The target is a SymE-like toxin domain from Enterobacterales. The site considered here spans a helix carrying isoleucine, alanine and leucine, strands bearing aromatic and charged side chains, and loops with exposed aspartates.

Target sequence: MSIQAAFYQGELPALTLTGRELAQAGFTANTLFRISLYRNGLILTRLDEDTDIAALLAELDGHDREGADWIRENGELYLAGDWLTRSGLPGQSLNIELLPGKIIIIRAEVGTMLA

Starting nanobody: QVQLVETGGGLVQAGGSLRLSCAASGNLSGLLLMGWFRQAPGKQRELVAAIYSDGSLQYADSVKGRFTISRDNTKGSVYLQMNSLKPEDTAVYYCAAFLREEYEGIKAYWGRGTQVTVSS

Structure prediction before any mutation:
């Protein structure tokens, strides 16, 4: 099992996740997911296809610890902006746990290898 | 940046009609949907109607059959035709646009709102 993570340090930090394991966990192309800022990282939660998108987006507006996005058409999960900075993840080794409909991204302990 | 301006609100008798307009200006690249939300005093803001970038429509159950959303893509304007109005429709109506921006994720833009008051 492998998932590939790549940080990009441009004007704003960005993180891209790729790999077959994303789809196996239910994060397929164009799937909507919620982003929750956690004290040590991020929690991503897949949302069902019958989600009321307009209501969700209006609910999340103005919250600085919650957001939403879609898996890109090419199957990549892309995160950027203040979310990533506030998570404390840029520049860190990551521990990425994939569960059905959920991805947990946290800082890895010293010496832990990325997946 | 996107700016949204609503017009068309006012006072109307129950059973009457109003047409709301929302003029959008600025860069609409990445538009996911535009729509109308409303907020009555003491209540949470709720979706009224939305039109998605793929053309699909969404309506709150409480307004189905009475309200019609439409969009003029050439002008970037969104309209809400409200028929058979009821006192329960009294609220401030907000135009909203949601865009996927490359480095900011999904961003919301809101108009200042227009008051709709339906008297019995």
């Amino acid at each position: 099992m492998s998932i590939q993570a790549a940080f990009y340090q441009g004007e704003l930090p960005a993180l891209t996740l790729t790999g077959r394991e994303l789809a196996q966990a239910g994060f397929t192309a164009n799937t909507l997911f919620r982003i929750s800022l956690y004290r040590n990282g991020l929690i991503l939660t897949r949302l069902d296809e019958d989600t009321d998108i307009a209501a969700l987006l209006a609910e999340l507006d103005g919250h600085d610890r919650e957001g939403a996005d879609w898996i890109r058409e090419n199957g990549e999960l892309y995160l950027a902006g203040d979310w990533l900075t506030r998570s404390g993840l840029p520049g860190q080794s990551l521990n990425i746990e994939l569960l059905p409909g959920k991805i947990i991204i946290i800082r890895a302990e010293v010496g832990t290898m990325l997946a | 940046q996107v700016q949204l301006v609503e017009t068309g609100g006012g006072l109307v008798q129950a059973g009457g009609s109003l047409r709301l307009s929302c003029a959008a200006s600025g860069n609409l690249s990445g538009l996911l949907l535009m729509g109308w939300f409303r907020q009555a005093p003491g209540k949470q803001r709720e979706l009224v109607a939305a039109i998605y970038s793929d053309g699909s429509l969404q309506y709150a159950d409480s307004v189905k059959g009475r309200f019609t959303i439409s969009r003029d893509n050439t002008k970037g304007s969104v309209y809400l035709q409200m028929n058979s109005l009821k006192p329960e429709d009294t609220a401030v109506y907000y135009c909203a646009a949601f865009l996927r921006e490359e480095y900011e994720g999904i961003k919301a833009y809101w108009g200042r709102g227009t008051q709709v008051t339906v008297s019995s």

Residues are numbered sequentially along each chain, not by an antibody scheme. Nothing here is measured: all structures and outcomes are computed predictions. Each candidate is made from, and compared with, the best design so far, called the reference.

## Candidate 1: Leu33 and Tyr52

Problem: What do the swaps L33Q in CDR1 and Y52K in CDR2 do together?

Solution: Predicted binding is greatly reduced. Binder Leu33 rests against target Ala54, while binder Tyr52 meets target Ile53 and hydrogen-bonds to the Ala54 backbone. The variant has no reliable pose. Polar, flexible replacements probably suit this nonpolar helix poorly, though their effects cannot be separated.

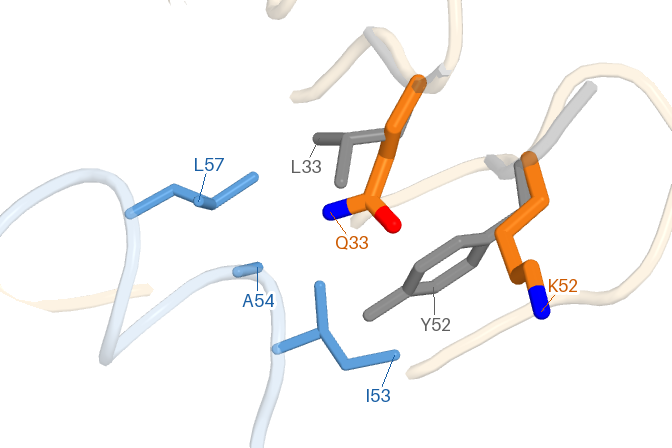
L33Q and Y52K overlaid on the earlier pose near target Ile53, Ala54 and Leu57, with old side chains gray, new ones orange and target residues blue. Each close-up shows one of several predicted models, with close polar atoms joined by dashes; only those that persist from model to model count as bonds in the text.

## Candidate 2: Phe98

Problem: How does F98D, in CDR3, fare?

Solution: The calculation strongly disfavors it. The binder's phenylalanine covers target Leu57 and Ala58; with aspartate, the model cannot place the nanobody confidently. Burying a charge against these nonpolar residues is probably costly.

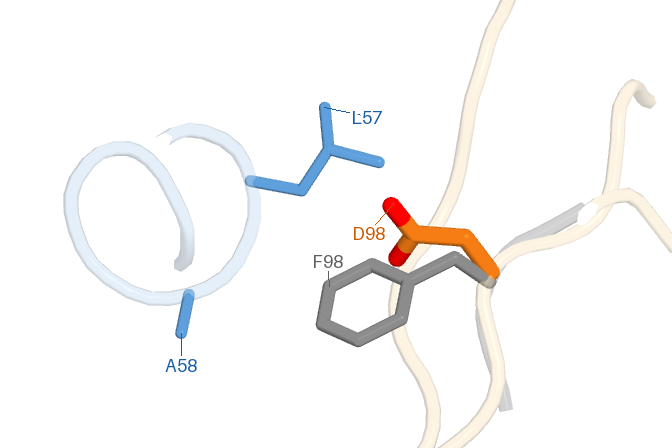
F98D overlaid on the earlier pose beside target Leu57 and Ala58.

## Candidate 3: Tyr103

Problem: What happens with Y103N in CDR3?

Solution: Predicted binding is essentially unchanged. The binder's tyrosine lies against target Leu12, whereas asparagine hydrogen-bonds to target Tyr78. One contact seems to offset the other, and the starting design remains the reference.

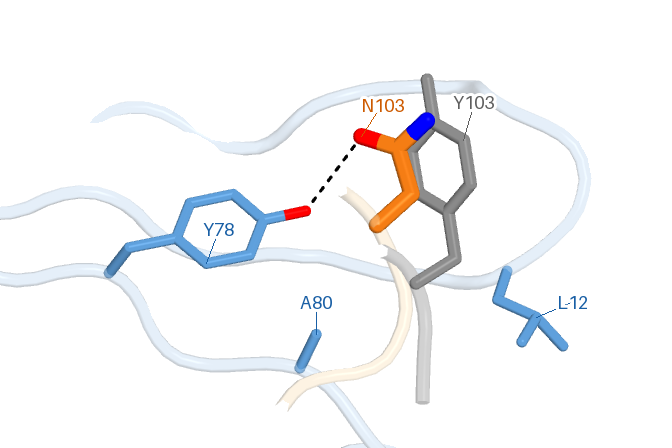
Y103N with target Leu12, Tyr78 and Ala80.

## Candidate 4: Ile106

Problem: What comes of I106L, an isomer swap in CDR3?

Solution: It gives a much poorer predicted binder. Binder Ile106 nestles among target Leu57, Asp69 and Trp70, but leucine yields no dependable pose. Both are hydrophobic, so where the side chain branches appears to matter.

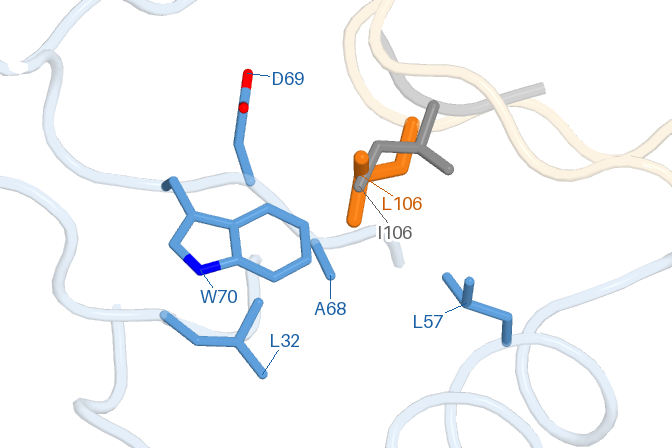
I106L among target Leu32, Leu57, Ala68, Asp69 and Trp70.

## Candidate 5: Leu32 and Phe98

Problem: How do L32V in CDR1 and F98S in CDR3 combine?

Solution: The calculation rates the pair about level with the reference, which stays. Valine keeps binder Leu32's contact with target Trp70 and adds Ile53; serine keeps target Leu57 but loses Ala58. Binder Arg100 loses its salt bridge to target Asp69, while binder Arg45 gains one to target Asp61. Such rearrangements may compensate for the missing ring; serine alone is untested.

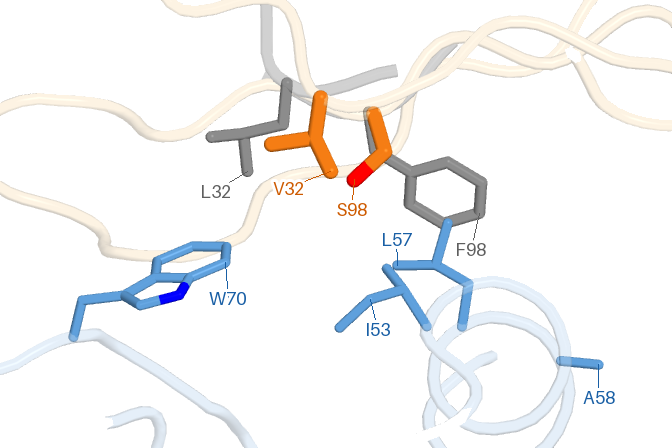
L32V and F98S with target Ile53, Leu57, Ala58 and Trp70.

## Candidate 6: Phe98

Problem: What does F98V do by itself?

Solution: The modelled interface deteriorates sharply, leaving no trustworthy pose. Valine is nonpolar, but presumably cannot reproduce the ring's fit over target Leu57 and Ala58. Size alone is an incomplete explanation, since serine is tolerated alongside L32V.

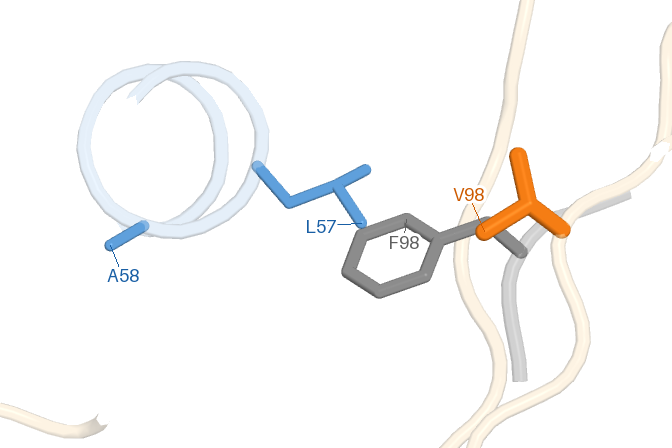
F98V beside target Leu57 and Ala58.

## Candidate 7: Ala108

Problem: What follows from removing a methyl group in CDR3 with A108G?

Solution: Predicted binding is improved. The binder's alanine leans on target Asp61; glycine hydrogen-bonds to it through the backbone, and binder Phe98 now reaches it too. Losing the methyl probably allows a closer approach. This candidate becomes the reference.

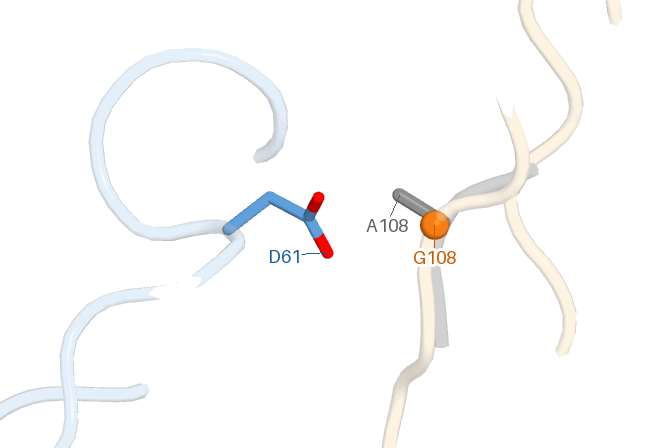
A108G beside target Asp61.

## Candidate 8: Tyr103

Problem: How does the new reference respond to Y103I?

Solution: The swap is favored by the calculation. Here the binder's tyrosine only grazes target Leu12 and its surroundings. Isoleucine settles against Leu12 and forms main-chain hydrogen bonds with target Gly81 and Asp82, while binder Glu102 gains a hydrogen bond to target Tyr78. The compact side chain seems to seat the loop better, and joins A108G in the reference.

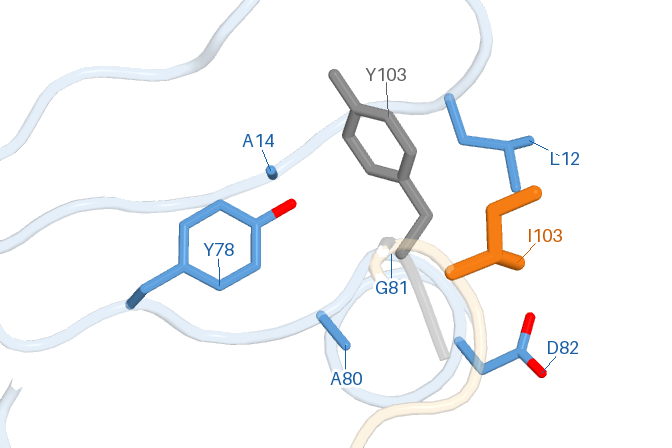
Y103I with target Leu12, Tyr78, Gly81 and Asp82.

## Candidate 9: Leu33

Problem: What is the effect of L33Y in CDR1?

Solution: It is expected to hurt. Tyrosine keeps leucine's contact with target Ala54, hydrogen-bonds to that residue's backbone and reaches target Leu57. However, the binder's framework residue Phe37 loses Ala54, suggesting that the larger ring disturbs its neighbors' fit.

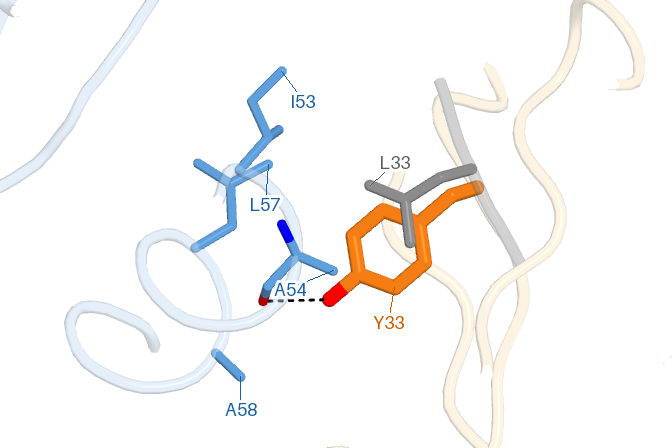
L33Y with target Ile53, Ala54, Leu57 and Ala58.

## Candidate 10: Glu102

Problem: What does neutralizing a CDR3 charge with E102Q do?

Solution: Predicted binding is reduced. The binder's glutamate hydrogen-bonds to target Tyr78 through both side chain and backbone; glutamine loses both bonds and merely brushes target Ala80. The amide, a weaker acceptor, apparently gives up this hold without finding another.

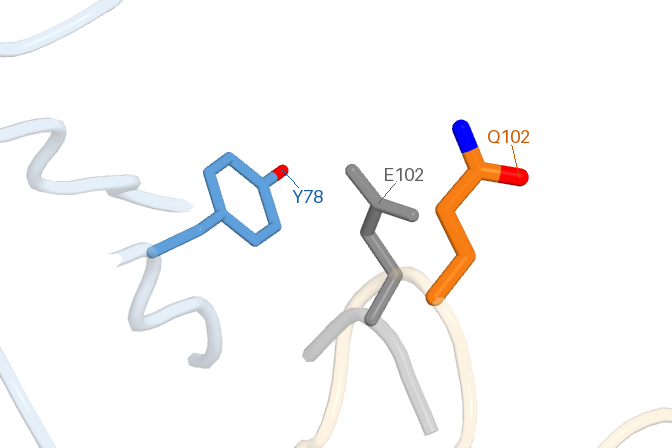
E102Q near target Tyr78.

## Candidate 11: Gly108

Problem: How does G108H, in CDR3, compare?

Solution: The result is a far poorer predicted binder, with no confident placement. Histidine probably crowds the spot where the binder's glycine backbone bonds to target Asp61.

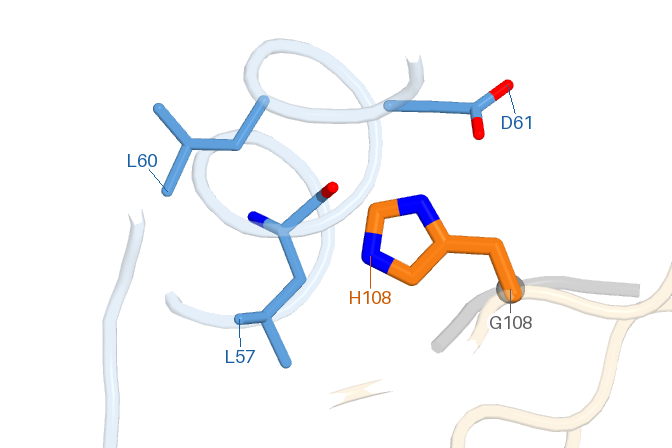
G108H near target Leu57, Leu60 and Asp61.

## Candidate 12: Gly105 and Gly108

Problem: What if two CDR3 glycines change, through G105D and G108L?

Solution: Predicted binding drops steeply, and the pose becomes uncertain. In the reference, binder Gly105 skims target Ala80 and binder Gly108 bonds to target Asp61. Leucine may be too bulky, or aspartate may restrict the loop or repel target Asp69; either swap could be responsible.

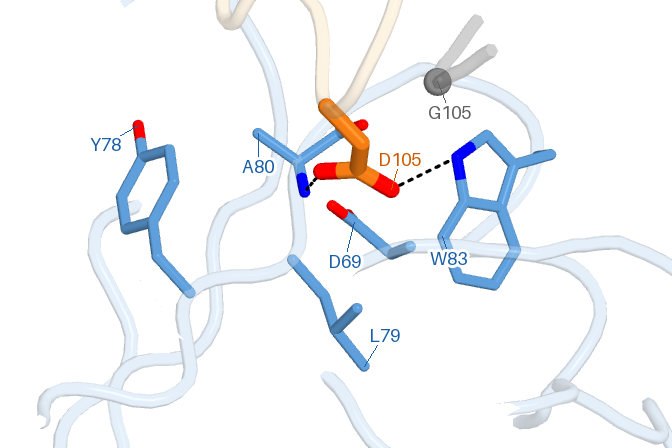
G105D near target Asp69, Tyr78, Ala80 and Trp83.

## Candidate 13: Phe98

Problem: What does F98I bring to CDR3?

Solution: The calculation heavily disfavors it. Binder Phe98 now spans target Leu57, Ala58 and Asp61, and isoleucine produces no convincing pose. As with valine, a branched side chain seems a poor substitute for the flat ring.

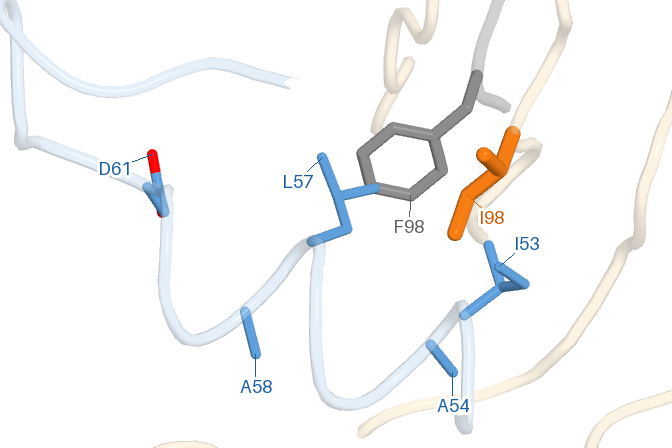
F98I with target Ala54, Leu57, Ala58 and Asp61.

## Candidate 14: Arg100 and Ile106

Problem: What happens when R100G and I106H are paired in CDR3?

Solution: The modelled interface deteriorates badly, and no pose is reliable. Glycine cannot make binder Arg100's salt bridge to target Asp69, though it removes a like charge near target Arg72. Histidine puts a polar ring where isoleucine meets target Leu57, Asp69 and Trp70. Candidate 4 makes the latter swap suspect, but neither is isolated.

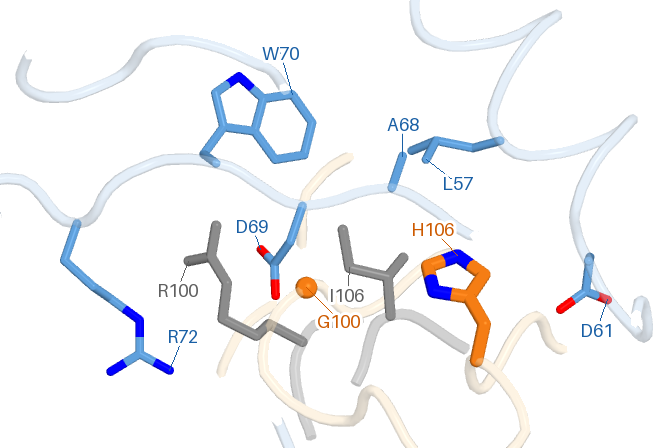
R100G and I106H overlaid on the earlier pose near target Leu57, Asp69, Trp70 and Arg72.

## Candidate 15: Gln58

Problem: What does shortening a CDR2 side chain with Q58N do?

Solution: It is expected to hurt considerably. Asparagine retains glutamine's hydrogen bond to target Asp52, so the local contact does not explain this. Binder Glu102 loses both bonds to target Tyr78, perhaps because the shorter link shifts the whole nanobody.

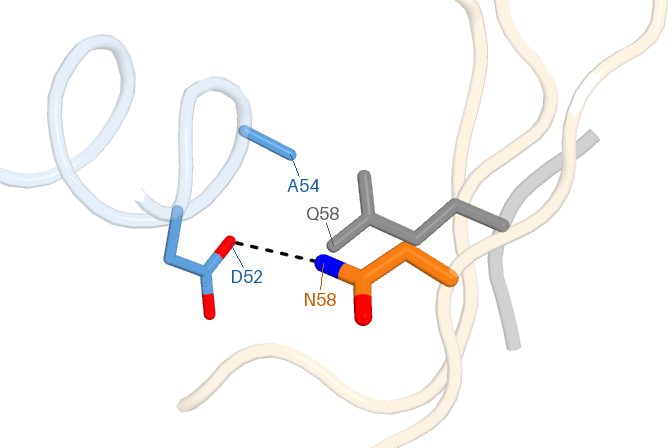
Q58N with target Asp52 and Ala54.

## Candidate 16: Ser53 and Glu102

Problem: How do S53G in CDR2 and E102M in CDR3 fare together?

Solution: The modelled interface improves. Binder position 53 makes no steady contact before or after. Methionine gives up glutamate's bonds to target Tyr78, lying instead against target Trp70 and Arg72 with a backbone hydrogen bond to Arg72. Binder Glu101 gains a backbone bond to target Trp70, and binder Arg100 moves onto that ring, leaving both its salt bridge and the repulsion from Arg72. Binder Leu32 shifts from Trp70 to the target's own Leu32. The reseated loop plausibly explains the gain, but neither swap can take sole credit. Both are kept.

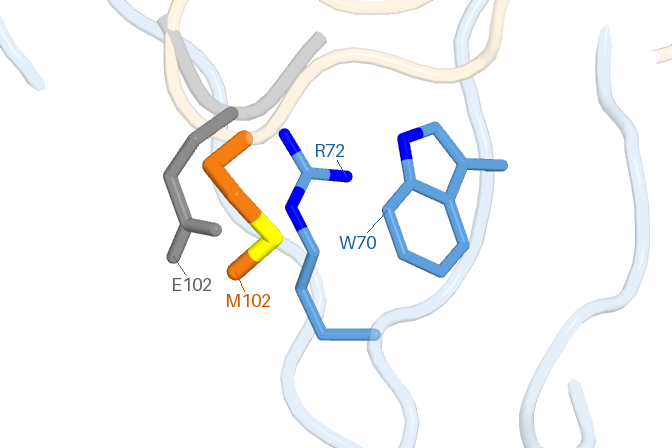
E102M with target Trp70 and Arg72, the old binder overlaid on the new pose.

## What this target wants

Candidate 16 is the best design overall, carrying S53G, E102M, Y103I and A108G. It is a much better predicted binder than the start, with a confidently modelled interface.

Final nanobody: QVQLVETGGGLVQAGGSLRLSCAASGNLSGLLLMGWFRQAPGKQRELVAAIYGDGSLQYADSVKGRFTISRDNTKGSVYLQMNSLKPEDTAVYYCAAFLREMIEGIKGYWGRGTQVTVSS

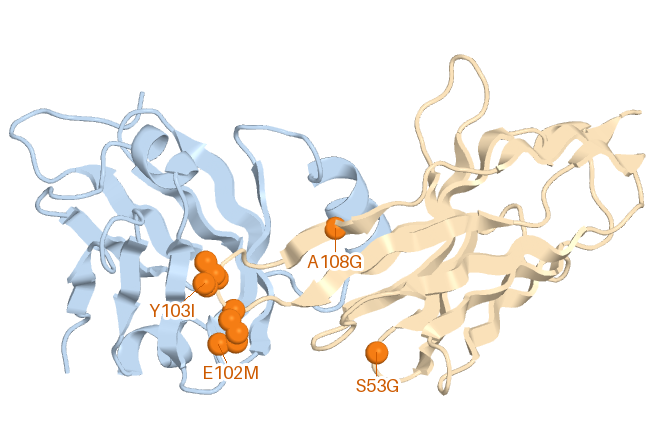
The final complex, with the target pale blue, the binder pale orange and side chains that differ from the start as orange spheres.

The predictions favor nonpolar cover for the target's Ile53, Ala54, Leu57 and Ala58, supplied by binder Leu33, Phe37, Leu47, Tyr52, Phe98 and Trp110. Position 98 does best with its ring unless other changes accompany the swap. At the helix's edges, binder Gln58 and Trp110 hydrogen-bond to target Asp52 and Asp61, respectively, and glutamine's full length appears important.

Along the target's strands, the calculation favors isoleucine at binder position 106, against target Leu32, Leu57, Ala68 and Asp69. Methionine at 102, introduced with glycine at 53, suits target Trp70 and Arg72, with backbone hydrogen bonds alongside. Glycine at binder position 108 and isoleucine at 103 are also favored, although the contacts they first gain are not evident in the final model.

The predictions argue against bulk at binder position 108, tyrosine at 33, and a lone swap to aspartate, valine or isoleucine at 98. Even the conservative I106L, Q58N and E102Q are disfavored, suggesting that this site depends on exact shape and reach as well as general chemistry.